Designing a minibinder for a MerR family regulator

The target is a MerR family transcriptional regulator from Streptosporangiaceae, possibly just one domain of it.

Target sequence: MAAEPLTASQVANRLRVPVSRVYVWAHRYQARKARRGRTVYYDWHDLKTIERCIRLGQPVPETPQERDQLRAHAAA

Starting binder, 93 residues: NNKGFEFDLDEAADFVGEMVPEIGKRFKKAPDDKLSKKQLRALLRELNKKVRKYVRELAKEHGLSKKEARAIRKKLTKLARDQVKEYAKLLAQ

Structure prediction before any mutation:
Amino acid sequence: MAAEPLTASQVANRLRVPVSRVYVWAHRYQARKARRGRTVYYDWHDLKTIERCIRLGQPVPETPQERDQLRAHAAA
Amino acid sequence: NNKGFEFDLDEAADFVGEMVPEIGKRFKKAPDDKLSKKQLRALLRELNKKVRKYVRELAKEHGLSKKEARAIRKKLTKLARDQVKEYAKLLAQ
């Protein structure tokens, strides 16, 4: 399950990007997601890490697990 | 007759988003290679075929009228164009 689950629209609002960009990012990099009923939720921290890497011109780790590790190292 | 089918744009947008990079792979040697404008038009054409199939299956499963199915297809066709544009931007960076 996603940690801090948000819809793509909610992610787009927080990041101030078009919602279609969020969907494209999420699927290119296989963002962590969960379906509850007919609604798809994405892991906010995962998509935020994806956005940060893109914004800073850094390679985006290909898996959610690698992005988890990136966040953990930064926090240490 | 069900109580009416509630179309969930988020689920359909997720489906379209999943198909964009999968179809895009047909034109590329590497995941982040750019696509030409001609290739992006071809991608969109293939994506719209997937959208039409998706809508036909929804209509069959949920007993949608022709009017309901057409409305959904129009929304998904617009969404497909928007997502292909964003995909092109992602590849260009």
């Amino acid at each position: 399950m996603a940690a801090e689950p948000l819809t793509a629209s909610q992610v787009a609002n927080r990041l101030r990007v078009p919602v279609s960009r969020v969907y494209v990012w999420a699927h290119r990099y296989q963002a962590r997601k969960a379906r509850r009923g007919r609604t798809v939720y994405y892991d906010w921290h995962d998509l935020k890490t994806i956005e940060r890497c893109i914004r800073l011109g850094q390679p985006v780790p290909e898996t959610p697990q690698e992005r988890d590790q990136l966040r953990a190292h930064a926090a240490a | 007759n069900n109580k009416g089918f509630e179309f969930d744009l988020d689920e359909a947008a997720d489906f379209v988003g999943e198909m964009v990079p999968e179809i895009g792979k047909r034109f590329k040697k590497a995941p982040d290679d750019k696509l030409s404008k001609k290739q992006l038009r071809a991608l969109l054409r293939e994506l719209n075929k997937k959208v039409r199939k998706y809508v036909r299956e929804l209509a069959k499963e949920h007993g949608l009228s022709k009017k309901e199915a057409r409305a959904i297809r129009k929304k998904l066709t617009k969404l497909a164009r928007d997502q292909v544009k964003e995909y092109a931007k992602l590849l260009a960076q």

The site includes a helical face bearing target S20, R21, Y23, V24, W25, H27 and R28, strand residues K33, R35, V40 and Y42, and loop residue R38. All structures and binding effects here are computed predictions, not measurements. Every replacement is in the binder.

1. Q83->H and L90->Y alter helix 3, where Q83 rests on target S20 and V24, and L90 on target W25, R28 and Y29. The variant is predicted to engage the target far less strongly than the starting design. No reliable pose emerges, and the two effects cannot be separated.

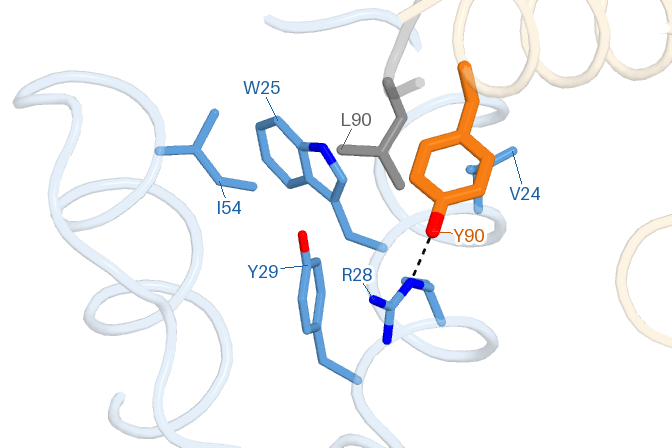
L90->Y near target W25, R28 and Y29, with the old side chain gray, the new one orange and target residues blue. Dashes in these pictures mark polar contacts in a single prediction; the text follows the consensus of the predictions, so the two can differ.

2. L90->Y, at the same contact, comes with Y54->F and G63->N, whose original residues have no steady target contact. Predicted binding falls far below that of the starting design. The pose is again uncertain, and suspicion falls on the shared tyrosine.

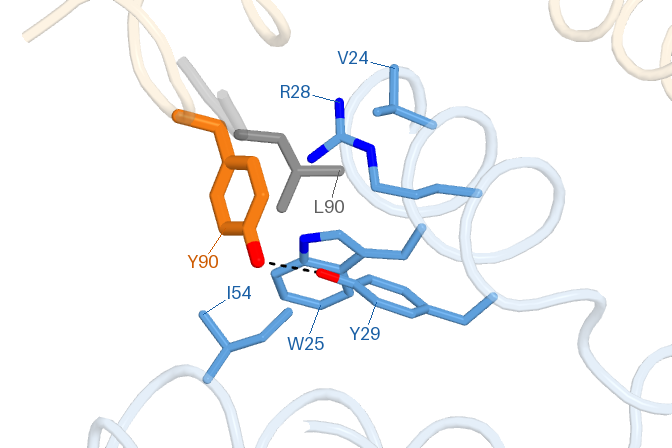
L90->Y with target V24, W25, R28 and Y29.

3. M19->N and E22->K replace helix 1 residues with no lasting target contact. In prediction, this looks like an improvement. Neither new residue holds a contact either, while binder Q83 trades target V24 for Y23. The contacts do not explain the gain. Both replacements carry forward.

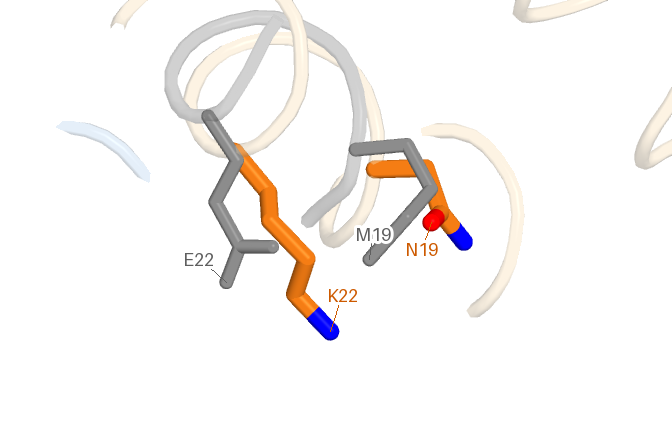
M19->N and E22->K, with no target residue close enough to draw.

4. D14->T comes with K25->D and A42->K. Of these, only D14 holds the target, hydrogen bonding to H27 and Y42, forming salt bridges with K33 and R35, and packing on V40. The modelled interaction is far weaker than that of the best design so far. T14 only grazes the site, and packing on target H27, V24 and W25 is lost elsewhere. Removing the carboxylate is a plausible cause, though not isolated.

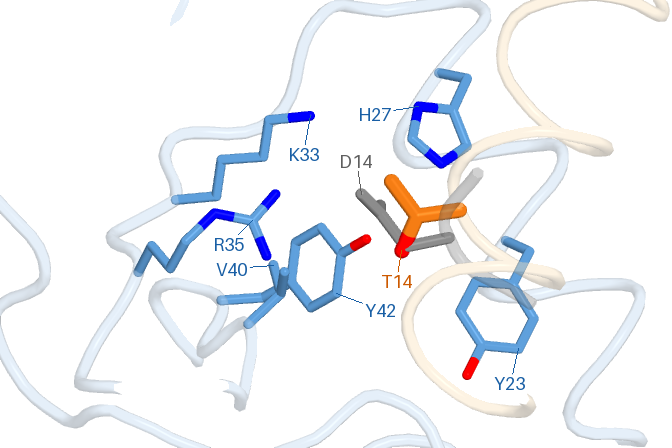
D14->T with target H27, K33, R35, V40 and Y42.

5. D10->E lengthens a helix 1 residue that now only brushes target T7 and Y23. It seems not to matter for predicted binding. E10 reaches far enough to pack on target T7 and hydrogen bond to S9, but these contacts apparently add little. D10 stays.

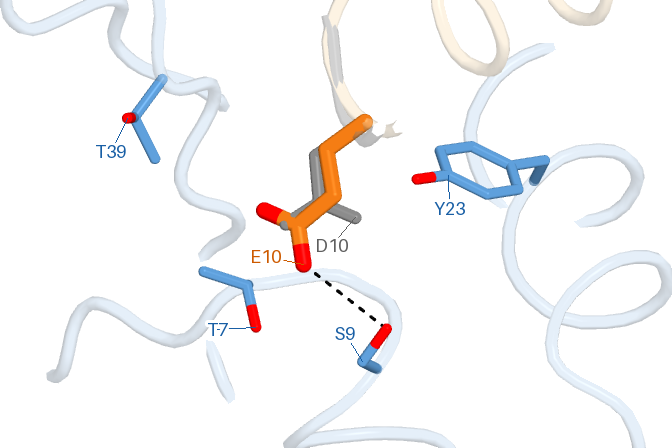
D10->E with target T7, S9 and Y23.

6. A42->K changes a helix 2 residue with no steady target contact, and Q83->H one that lies against target S20 and Y23. The variant is predicted to engage the target less strongly than the best design so far. H83 keeps both contacts and adds a hydrogen bond to S20, while K42 makes none, leaving the loss unexplained.

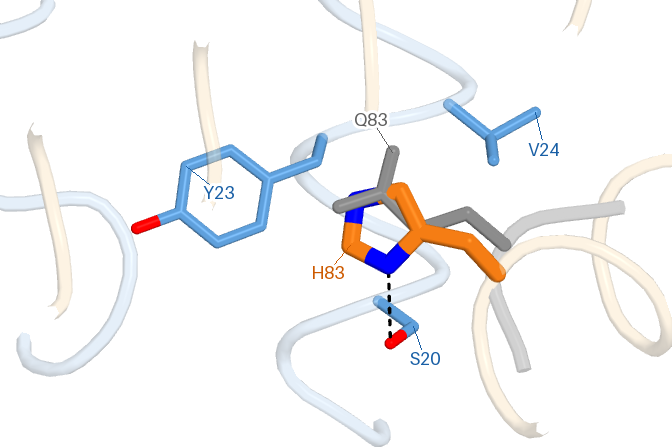
Q83->H with target S20, Y23 and V24.

7. A13->N and Q83->H replace two residues that touch target Y23, with Q83 also meeting S20. Computed binding underperforms the best design so far. These contacts persist, but binder E11 loses its salt bridge to target R35, perhaps through a small change in how helix 1 sits.

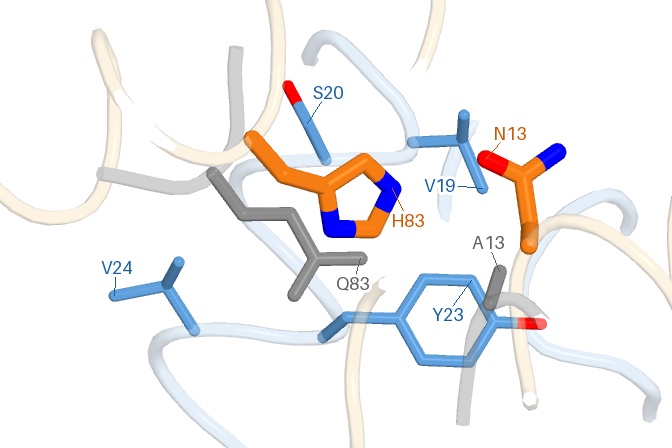
Q83->H and A13->N with target S20, Y23 and V24.

8. L90->Y alone replaces the leucine nestled against target V24, W25, R28 and Y29. The prediction looks like a large step backward, with no dependable pose. In this arrangement, a spot that suits leucine may not fit a longer, rigid ring with a polar tip.

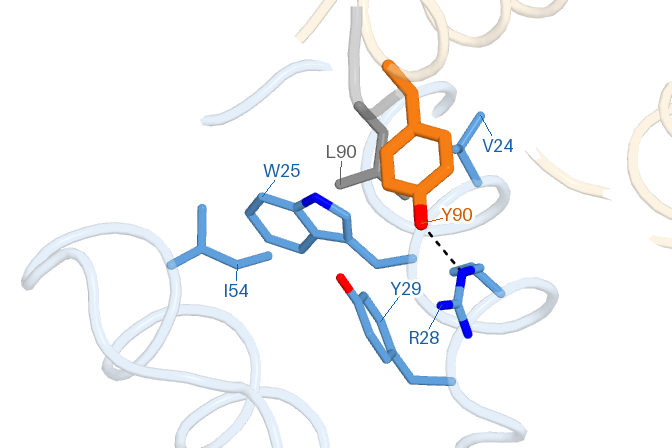
L90->Y with target V24, W25, R28 and Y29.

9. E6->D, D14->F and E18->T alter, respectively, a loop residue without steady contact, the aspartate bridging target K33 and R35, and a glutamate resting on target H27. The expected interaction is far weaker than that of the best design so far. No pose is trustworthy. Removing two acids beside a basic patch is a likely cause.

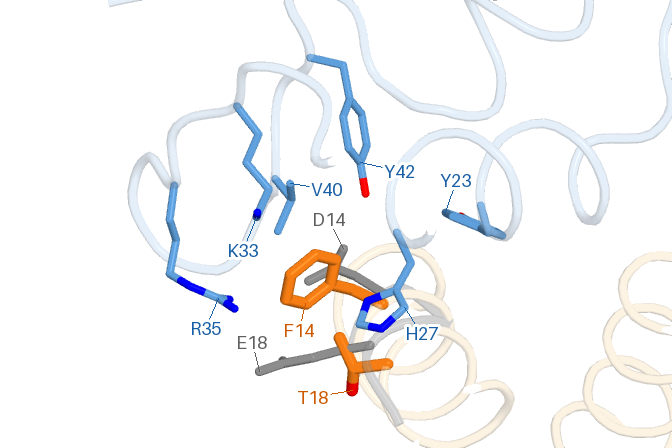
D14->F and E18->T with target H27, K33, R35 and Y42.

10. Q83->H and L90->Y return, now with N19 and K22 present. Q83 touches target S20 and Y23, and L90 target V24, W25, R28 and Y29. The pair seems to hurt predicted binding badly and gives no reliable pose. Design 8 shows that the tyrosine suffices for such a loss here.

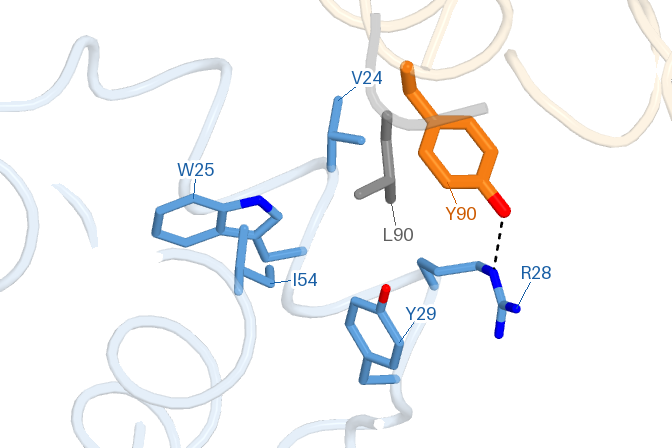
L90->Y beside target V24, W25, R28 and Y29.

11. D8->S changes a loop residue touching target R38. E86->S changes a helix 3 residue that packs on target S20, R21 and V24 and forms a salt bridge with R21. The variant is predicted to engage the target far less strongly than the best design so far, and its placement is uncertain. Small, neutral serines probably cannot substitute for acids facing arginines.

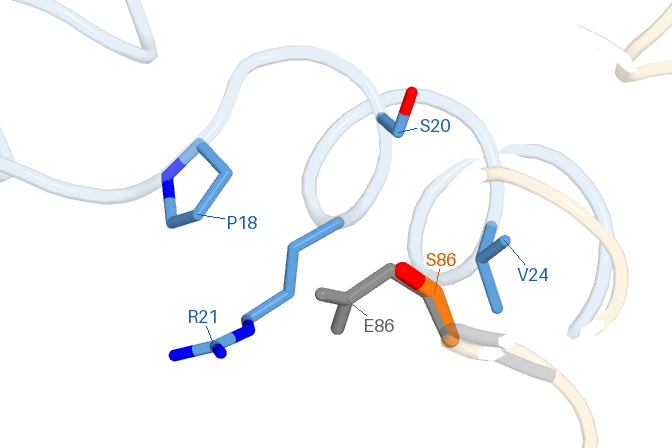
E86->S laid onto the earlier pose, with target P18, S20, R21 and V24.

12. Q83->H alone replaces the glutamine against target S20 and Y23. Modelled binding parallels the best design so far. H83 adds a hydrogen bond to target S20 and packing on V24, but is not kept. Its neutrality suggests that the partner replacements, alone or in combination with it, caused the losses in designs 6 and 7.

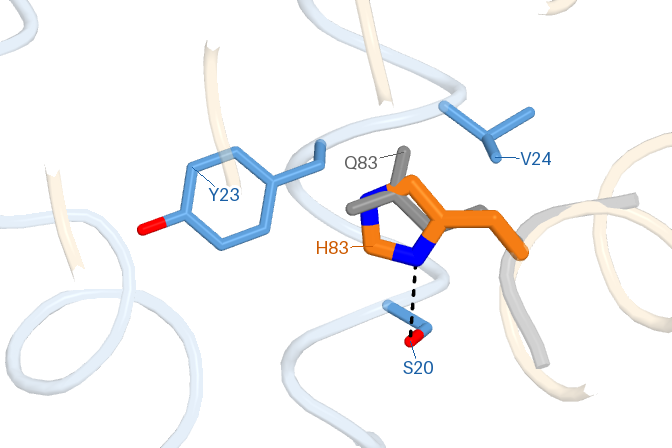
Q83->H with target S20, Y23 and V24.

13. D10->P and D82->K replace residues that only skim the target, at T7 and Y23 and at S20 respectively. In prediction, this looks like a major setback, without a credible pose. Proline may disturb helix 1, and lysine brings positive charge toward an already basic surface.

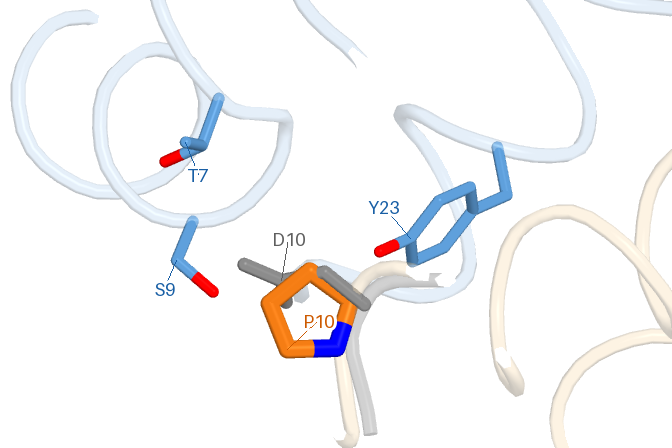
D10->P laid onto the earlier pose, with target T7, S9 and Y23.

14. E11->D, E86->D and Q93->E come together. E11 forms a salt bridge with target R35 and touches R38, E86 pairs with target R21, and Q93 grazes target I54. The computed interaction is far weaker than that of the best design so far, and the pose is unresolved. Both aspartates keep their predecessors' charge, so reach, or glutamate's greater preference for helices, may matter.

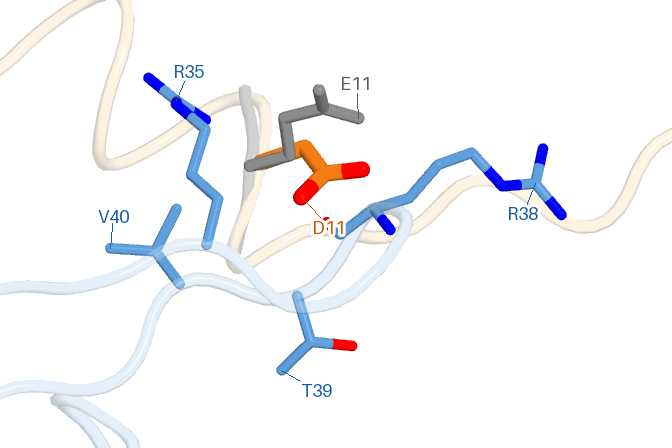
E11->D laid onto the earlier pose, with target R35, R38 and V40.

15. D14->V and D32->L replace the aspartate paired with target K33 and R35 and the loop aspartate paired with target R28. They seem to hurt predicted binding severely. V14 retains only packing on target V40, and L32 has no steady contact. Hydrocarbon side chains cannot make the lost salt bridges and hydrogen bonds, which probably explains the result.

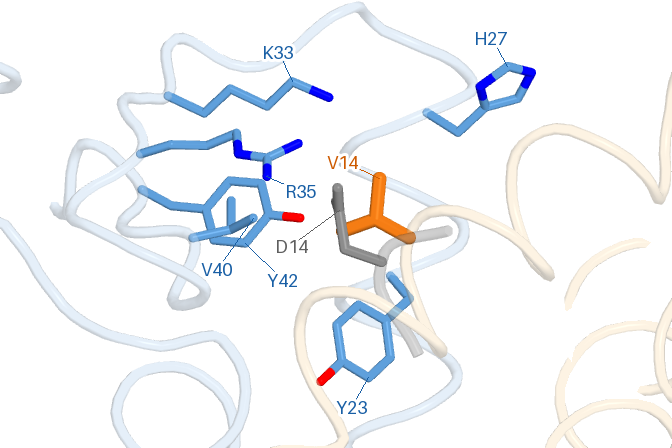
D14->V with target H27, K33, R35, V40 and Y42.

16. A13->N, K25->D and L90->Y are combined. A13 touches target Y23, K25 has no steady contact, and L90 sits against target V24, W25, R28 and Y29. The variant is predicted to engage the target more strongly than the best design so far, and all three carry forward.

The pose shifts. N13 makes a backbone hydrogen bond with target Y23, D25 hydrogen bonds to target H27, and Y90 lies on target R21, V24 and W25. Binder D14 gives up its bonds to target H27 and K33 and bonds to Y23, while binder E11 loses its bridge to target R35. Each replacement appeared earlier in a losing design, so the benefit seems to depend on the combination, perhaps because the new pose accommodates tyrosine.

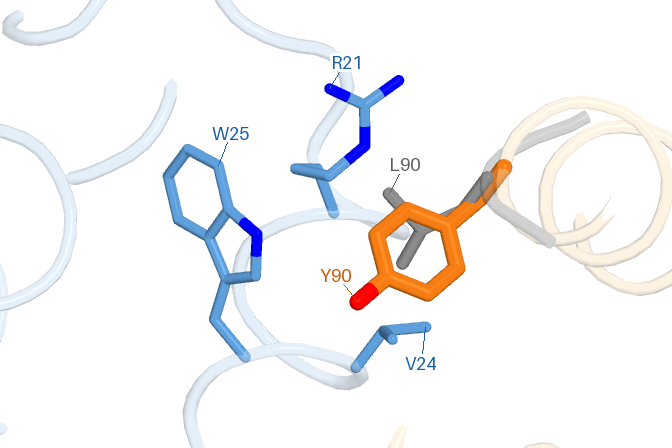
L90->Y with target R21, V24 and W25, with the old binder laid onto the new pose.

17. Q83->H replaces a glutamine that now touches only target S20. Predicted binding outperforms the best design so far, and H83 is kept. Its ring packs on both target S20 and Y23. It may restore a contact that glutamine still made in the earlier pose, where this replacement was neutral.

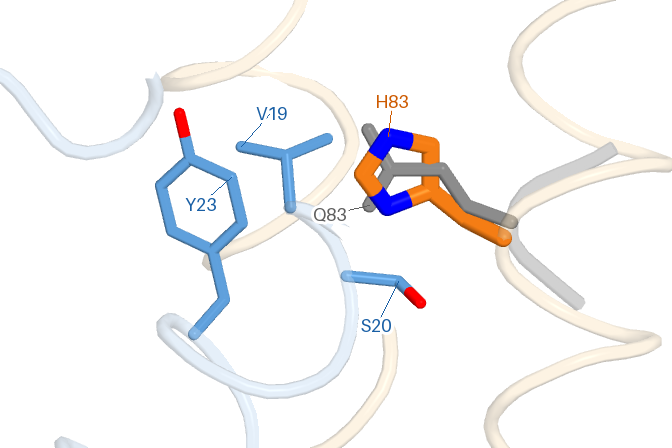
Q83->H with target V19, S20 and Y23.

18. Y90->S and Q93->D replace the ring lying on target R21 and V24 and a terminal residue that brushes R21. In prediction, this looks like a step backward. Both new residues make only glancing contact, and binder P31 and Y87 lose their packing on target R28 and V24, respectively. Serine is probably too small to support this end of the interface.

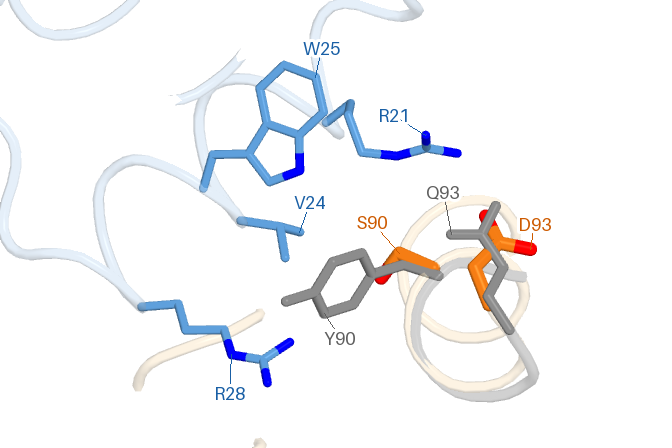
Y90->S and Q93->D with target R21, V24, W25 and R28.

19. Q93->G removes the side chain that brushes target R21. The modelled interaction is about as strong as that of the best design so far. G93 has no steady contact, suggesting that this position contributes little and that position 90 mattered more in design 18. Q93 stays.

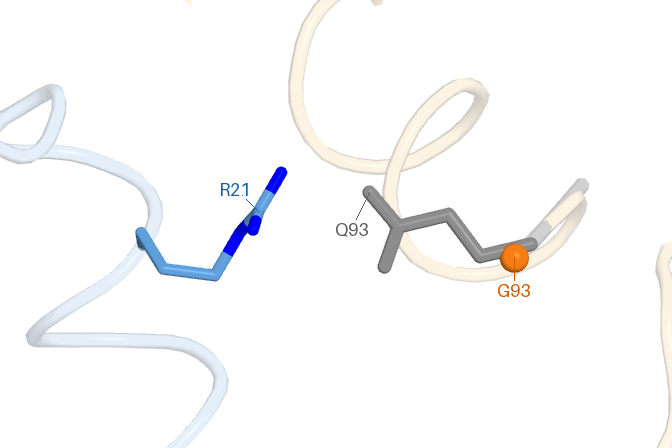
Q93->G with target R21.

The best overall is design 17, carrying A13->N, M19->N, E22->K, K25->D, Q83->H and L90->Y. It is predicted to bind far better than the starting design, with a confidently modelled interface.

Final sequence: NNKGFEFDLDEANDFVGENVPKIGDRFKKAPDDKLSKKQLRALLRELNKKVRKYVRELAKEHGLSKKEARAIRKKLTKLARDHVKEYAKYLAQ

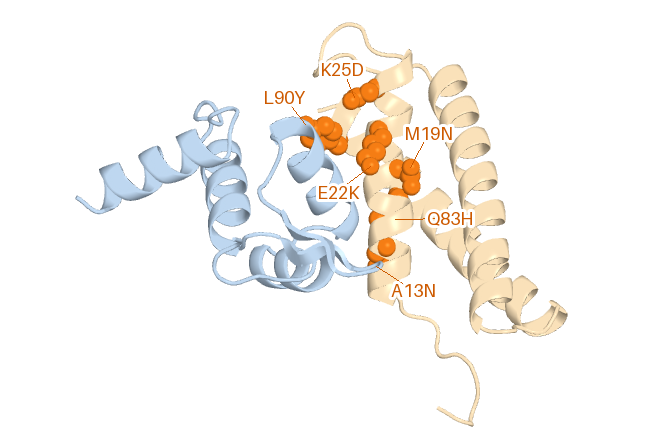
The final complex, with the target pale blue, the binder pale orange and side chains that differ from the start as orange spheres.

The predictions favor a binder that meets this target's basic residues with acids: binder E18 with target K33 and R35, D32 with R28, and E61 with R38. Helix 1 also needs polar groups for the target's aromatic residues, with binder N13 and D14 bonding to target Y23, and D25 to H27. On helix 3, the final pose favors rings: binder H83 against target S20 and Y23, Y87 against V24, and Y90 against R21 and V24.

The predictions argue against replacing binder D14 with neutral residues, shortening E11 or E86, removing the charge of D32, putting proline at 10 or shrinking position 90, although all these were tested alongside other replacements. Positions 10 and 93 tolerate glutamate and glycine respectively, without predicted gain. Tyrosine at 90 is favored only with N13 and D25 in the shifted pose, so the three are best kept together.